# Mutating a minibinder against a nucleotidyltransferase domain

The target is a nucleotidyltransferase domain-containing protein from the TACK group.

Target sequence: MSGPLSKLSGRHRRAIETFLAHVRSALKDVEVYLTGSLARGDWLEDSDVDLIVVSDELGHMPPWERYAFLRRLAPADVAFDIIAYTRAEFECFLAFREWLQNPDPLVRLL

Starting binder sequence: SRMNRKAAVEKVKRELKELKDLLEEAKEKGNPEDEELIELLEDAIDMYSDYIDEFESSDDDDYDPGFDDYLTQLEQMLPMIRKVIERIVNQ

Predicted complex (target, then binder):
Amino acid sequence: MSGPLSKLSGRHRRAIETFLAHVRSALKDVEVYLTGSLARGDWLEDSDVDLIVVSDELGHMPPWERYAFLRRLAPADVAFDIIAYTRAEFECFLAFREWLQNPDPLVRLL
Amino acid sequence: SRMNRKAAVEKVKRELKELKDLLEEAKEKGNPEDEELIELLEDAIDMYSDYIDEFESSDDDDYDPGFDDYLTQLEQMLPMIRKVIERIVNQ
Repeated sequence: MSGPLSKLSGRHRRAIETFLAHVRSALKDVEVYLTGSLARGDWLEDSDVDLIVVSDELGHMPPWERYAFLRRLAPADVAFDIIAYTRAEFECFLAFREWLQNPDPLVRLL
Repeated sequence: SRMNRKAAVEKVKRELKELKDLLEEAKEKGNPEDEELIELLEDAIDMYSDYIDEFESSDDDDYDPGFDDYLTQLEQMLPMIRKVIERIVNQ
């Protein structure tokens, strides 16, 4: 039985697996979550891969530079939407998330 | 485009200012149980404002598509933050 990626298209799964392998090589302390349509299960073949990446190793950069760094770890031919948080920013996001109606699922991948 | 980015930055700055004002009202009207949430929201709004200021202070003509994506993320997040603050104010 495969893990949380088993219900995705092969294209999305391979793209995510490539990203995860690269990010594990690039960052020592990192968590990765899947969200958006892929996490909800209502995706289309051309849906973006929506990820949240959590690592204090990226905290010295502003968010748009974190995105540029992480995007280079993903395949160029699949659209990725990546939000990168430090641990403190992610805890703030989680606290805020408790107040939202019907938040998108967060599925831990790493 | 650069024209759309400048307008988006100004809109986000205006929304952040409005949220700061609304958060001050929430500090006055909120229940003690809301203090931790109010502090988290204040920290988040200050963080967003600081990042926008950091980007604007850079003298960089290079297009940065990462910042455009960040602005889009903020435009989606800020209305949700407003609803939370309004709930504190109006309870």

Every structure and effect described here comes from computational prediction rather than measurement.

## Helix 3 and the surroundings of target W64

Problem 1. The starting binder is the first reference, the design to beat. In its helix 3, D64 grazes target W64 and R87 rests on target W99. What do D64E and R87F do together?

Solution. Predicted binding is essentially unchanged, so neither mutation is kept. E64 still only grazes target W64, and F87 finds no stable partner. The arginine's contact seems dispensable, unless the mutations offset each other.

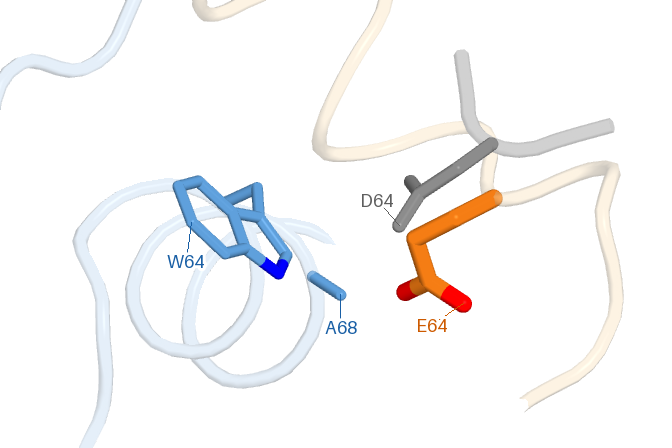
D64E with target W64 and A68, showing the old side chain in gray, the new one in orange and target residues in blue. Dashes in these pictures mark polar contacts in a single prediction; the discussion ignores those that don't recur across predictions.

Problem 2. Binder Q73, in helix 3, lightly brushes the target's strand residues D81, I82 and I83. How does Q73N fare?

Solution. The mutation is predicted to weaken binding and is dropped. The variant cannot be placed confidently on the target, so its contacts offer no explanation. Asparagine keeps the amide but is one carbon shorter, so reach may matter.

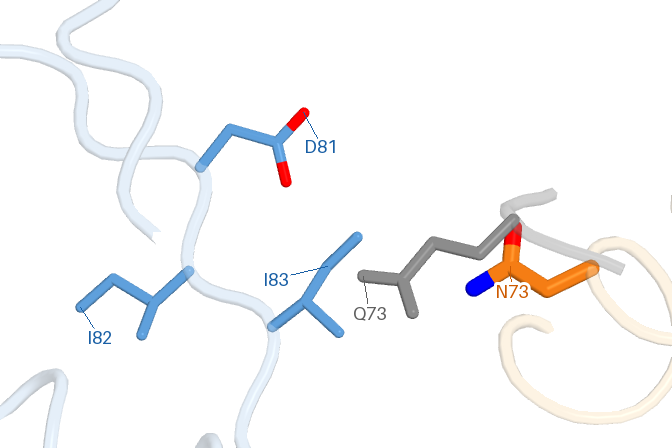
Q73N with target D81, I82 and I83.

Problem 3. In binder helix 2, F55 lies against target W64. What follows from F55V?

Solution. Predicted binding is reduced, and F55 stays. No reliable model of the complex emerges. Plausibly, a small, branched valine cannot cover the tryptophan as a phenyl ring does, and valine also suits helices less well.

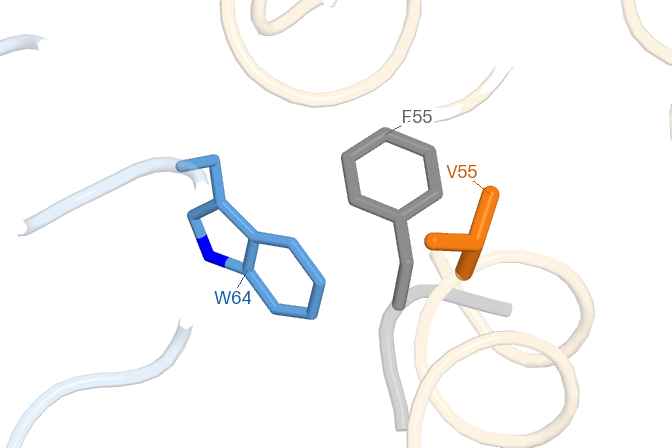
F55V with target W64.

Problem 4. Binder F67 meets the same target W64 from helix 3. What is the effect of F67M?

Solution. Predicted binding is stronger, and F67M enters the reference. M67 still lies against target W64, while binder Y51 loses its contact with target P62. The contacts do not explain the gain, though flexible methionine may fit around the tryptophan better than a rigid ring.

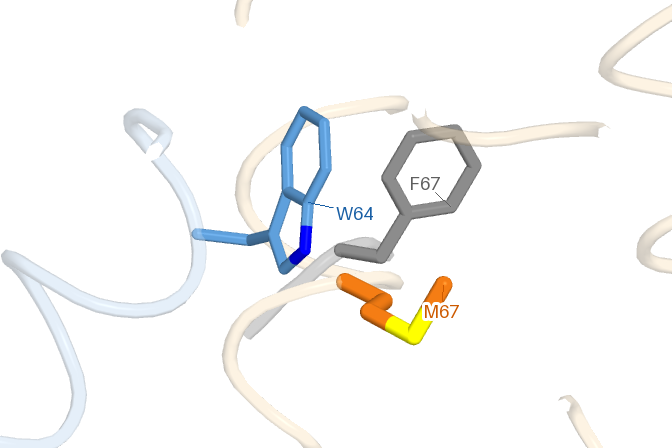
F67M with target W64.

## The helices facing target Y67, P63 and F96

Problem 5. Binder P65, near the start of helix 3, has no consistent contact with the target. What does P65E do?

Solution. This step is predicted to strengthen binding and is carried forward. The new glutamate leans on target Y67 and hydrogen bonds to it. Binder Y63 now reaches target E65 and A68, and binder Y51 regains target P62. The hydrogen bond probably helps, and removing proline's backbone constraint may let the adjoining loop settle against the target.

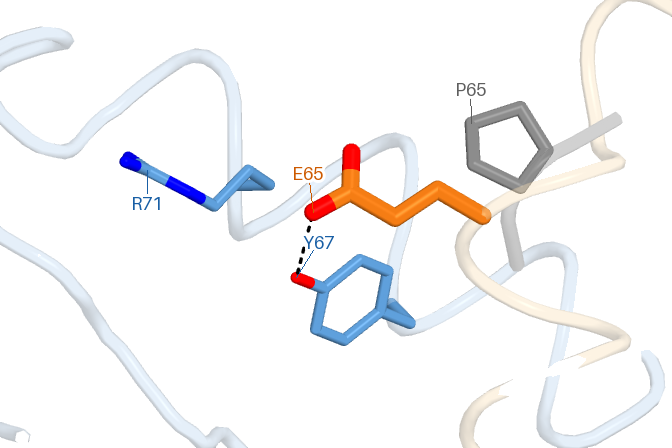
P65E with target Y67 and R71.

Problem 6. In binder helix 2, L41 touches target F96, while Y51 sits against target P62 and P63 and hydrogen bonds to target R66 and E89. What happens with L41K and Y51Q together?

Solution. Predicted binding is far weaker, and both are discarded. K41 still touches target F96, but Q51 retains only target P63, and binder L40 leaves target C92. Losing the tyrosine's ring and hydrogen bonds is a likely cause, although this step cannot separate the mutations.

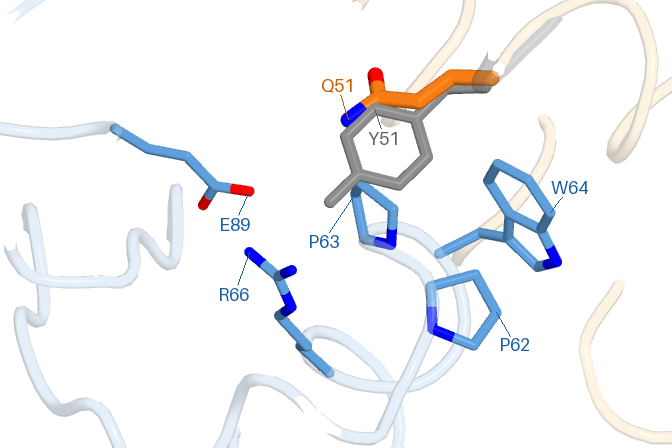
Y51Q with target P62, P63, W64, R66 and E89.

Problem 7. Binder L41 lies against target F96 in the reference. How does L41D alone compare?

Solution. Predicted binding is about the same, so leucine remains. D41 keeps the contact with target F96, a ring that binder A44 now reaches and binder M77 and M80 leave. The packing appears able to redistribute, suggesting that position 41 need not be hydrophobic.

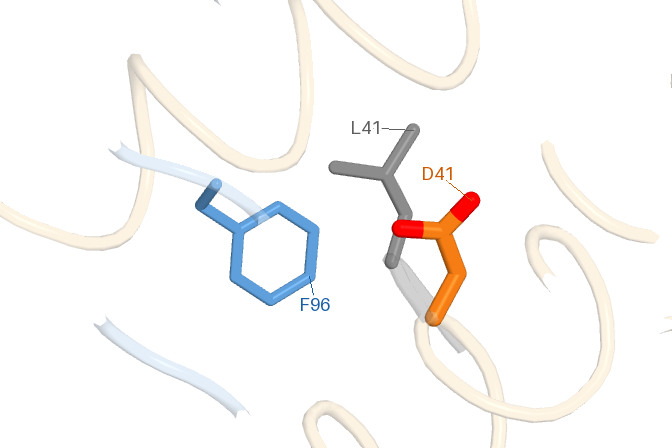
L41D with target F96.

Problem 8. In binder helix 3, D69 sits near the likewise negative target D81, and V84 touches target F96. What comes of pairing D69N with V84I?

Solution. Predicted binding is improved, and both mutations join the reference. N69 hydrogen bonds to target D81 and rests on target Y67, while I84 spans target F96, W99 and L100. Binder L37 and A44 gain target F96, and binder K83 gains target L100. Meanwhile, binder L40 leaves target C92 and A95, and binder M77 leaves target F96.

The neutral amide probably relieves charge repulsion, and isoleucine's extra carbon may fill the hydrophobic patch more fully. Neither mutation is tested alone, so the credit cannot be assigned.

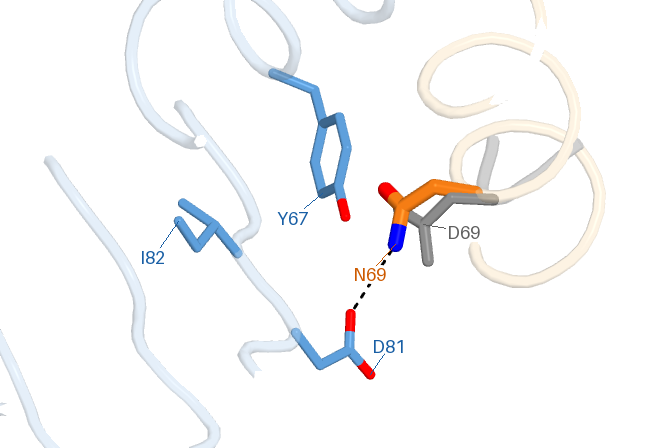
D69N with target Y67, D81 and I82.

Problem 9. Binder L41 still contacts target F96 from helix 2. What does L41Y do?

Solution. The variant is expected to be a much weaker binder and is set aside. Y41 touches target F96 and binder L40 regains target C92, but binder L37, M77 and K83 lose target F96, F93 and L100, respectively. Since the smaller aspartate is tolerated in an earlier reference, the trouble may be a bulky ring displacing its neighbours.

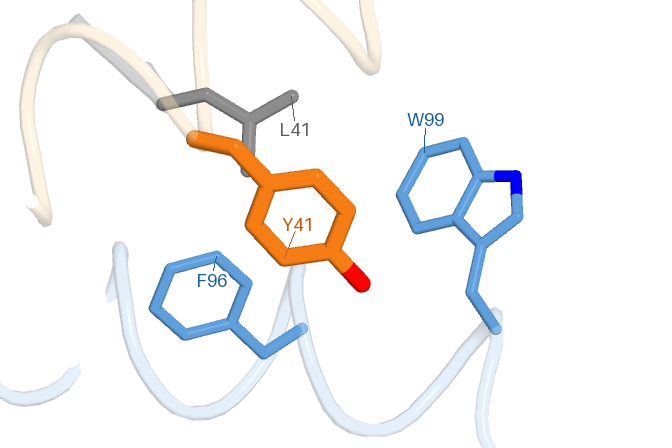
L41Y with target F96 and W99.

Problem 10. Next door in helix 2, binder L40 also touches target F96. What is the result of L40K?

Solution. There is little change in predicted binding, and the reference stands. K40 lies along target C92, A95 and F96. Lysine's hydrocarbon stem can probably stand in for leucine, but its wider reach brings no evident benefit.

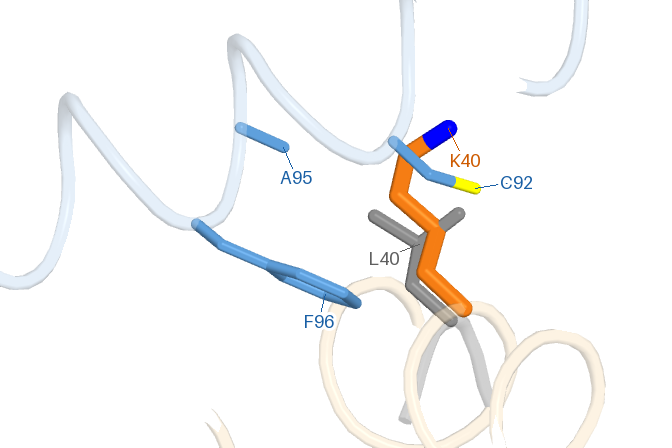
L40K with target C92, A95 and F96.

## The binder loop and its flanks

Problem 11. Binder Y63, in the loop before helix 3, nestles against target W64, E65 and A68. How does Y63W fare?

Solution. Predicted binding is weaker, so tyrosine is retained. W63 makes no lasting contact with the target, and binder K83 loses target L100. The larger ring system may not fit where the tyrosine sits.

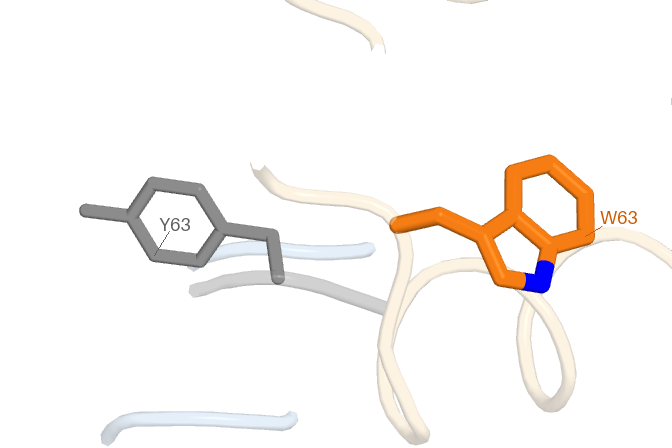
Y63W, with the old binder superimposed on the new pose.

Problem 12. Binder E65, in helix 3, rests on target Y67 and hydrogen bonds to it. What happens with E65Y?

Solution. This mutation is predicted to weaken binding and is not adopted. Y65 only skims target Y67, without the hydrogen bond, and binder K83 and I84 lose target L100. Glutamate outperforms both proline and tyrosine here, which suggests that its polar contact matters beyond simply replacing proline.

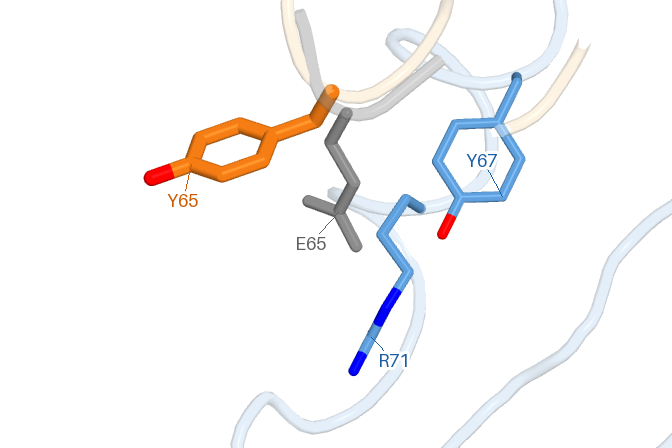
E65Y with target Y67 and R71.

Problem 13. Binder E54, in helix 2, lies against target P62 and W64. What does the charge reversal E54K do?

Solution. Predicted binding stays about level, and E54 is kept. K54 touches the same residues. Binder R87 gains a hydrogen bond to the backbone of target W99, while binder K83 and I84 lose target L100. Position 54 probably packs through its carbon stem, with little regard for charge.

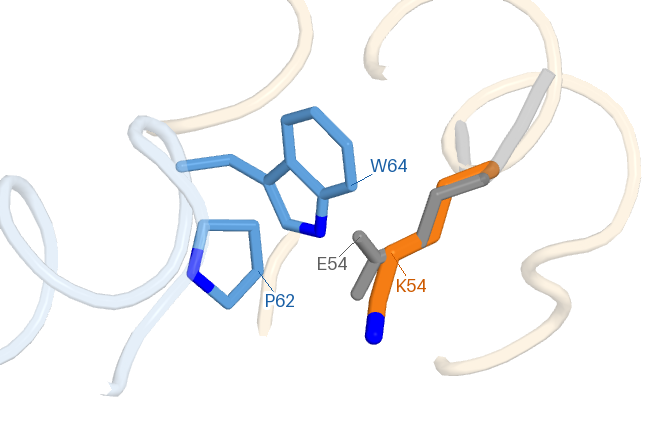
E54K with target P62 and W64.

## Around target F96

Problem 14. Binder L40 contacts target F96 from helix 2. How does L40Q compare?

Solution. The step leaves predicted binding roughly unchanged and is not carried forward. Q40 holds the contact with target F96, though binder K83 and I84 lose target L100. Together with L40K, this suggests that position 40 accepts long side chains with polar tips.

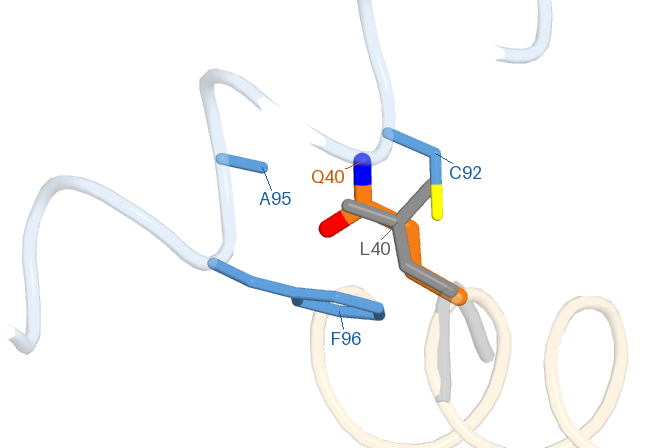
L40Q with target C92, A95 and F96.

Problem 15. One turn along helix 2, binder A44 also meets target F96. What is the effect of A44E?

Solution. Predicted binding is reduced, and alanine stays. E44 still touches target F96, but binder M77 loses target F93, and binder K83 and I84 lose target L100. A larger, charged side chain may crowd this hydrophobic patch. The losses at target L100 also occur in neutral steps, so they are unlikely to be the whole explanation.

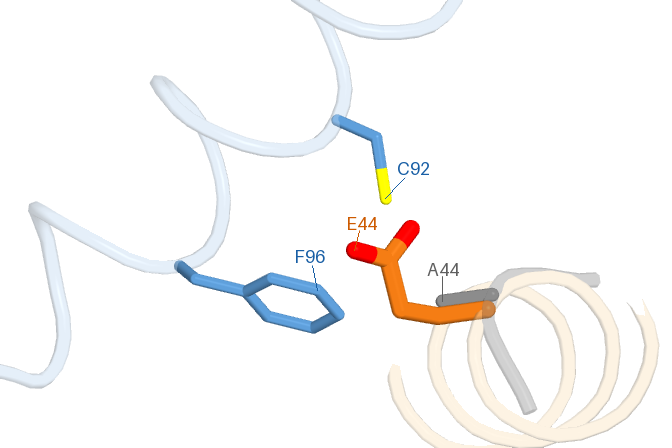
A44E with target C92 and F96.

Problem 16. From helix 3, binder I81 presses on target F96. What follows from I81T?

Solution. Predicted binding is much as before, and the reference keeps isoleucine. T81 only grazes target F96, and binder L37 loses that ring. The contacts do not explain this tolerance, though the ring's remaining neighbours may suffice.

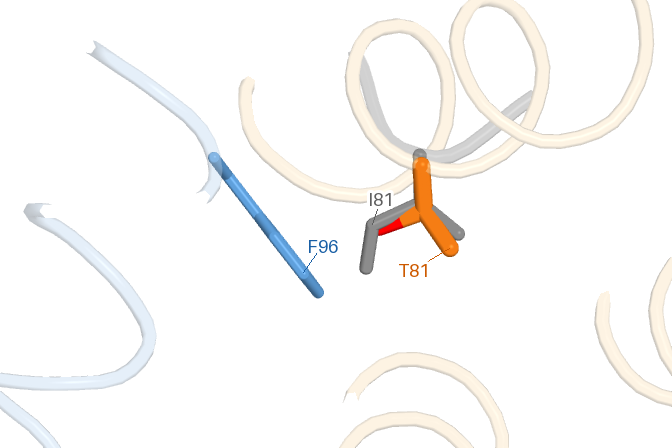
I81T with target F96.

## The whole interface

The best design comes from step 8 and carries P65E, F67M, D69N and V84I. It is expected to be a far stronger binder than the starting design, and its interface is modelled with confidence.

Final binder sequence: SRMNRKAAVEKVKRELKELKDLLEEAKEKGNPEDEELIELLEDAIDMYSDYIDEFESSDDDDYDEGMDNYLTQLEQMLPMIRKIIERIVNQ

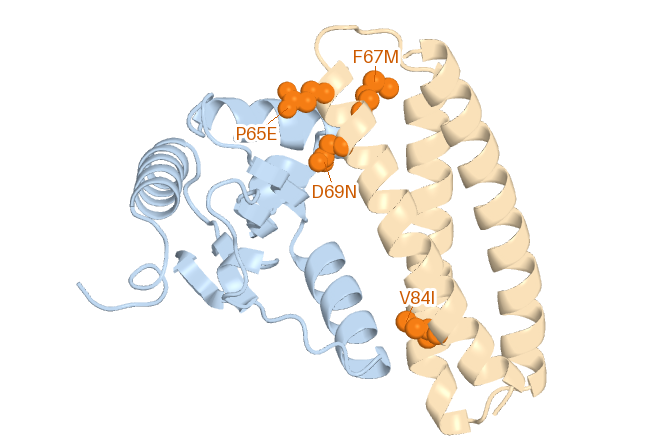
The final complex, with the target in pale blue, the binder in pale orange and side chains that differ from the start as orange spheres.

Around target W64, the predictions favor phenylalanine at binder position 55, tyrosine at 63 and flexible methionine at 67. They also support keeping binder Y51, which combines packing against target prolines with hydrogen bonds to target R66 and E89. Toward target Y67 and the nearby strand, they favor polar binder side chains: glutamate at 65, glutamine at 73 and neutral asparagine at 69. On the hydrophobic patch of target F96, W99 and L100, they favor a small alanine at binder position 44 and isoleucine at 84, although the evidence for 69 and 84 is joint.

Binder positions 40, 54 and 81 appear more forgiving. The predictions argue against a bulky ring at 41, tryptophan at 63, tyrosine at 65, glutamate at 44, shorter side chains at 55 and 73, and probably a negative charge beside target D81.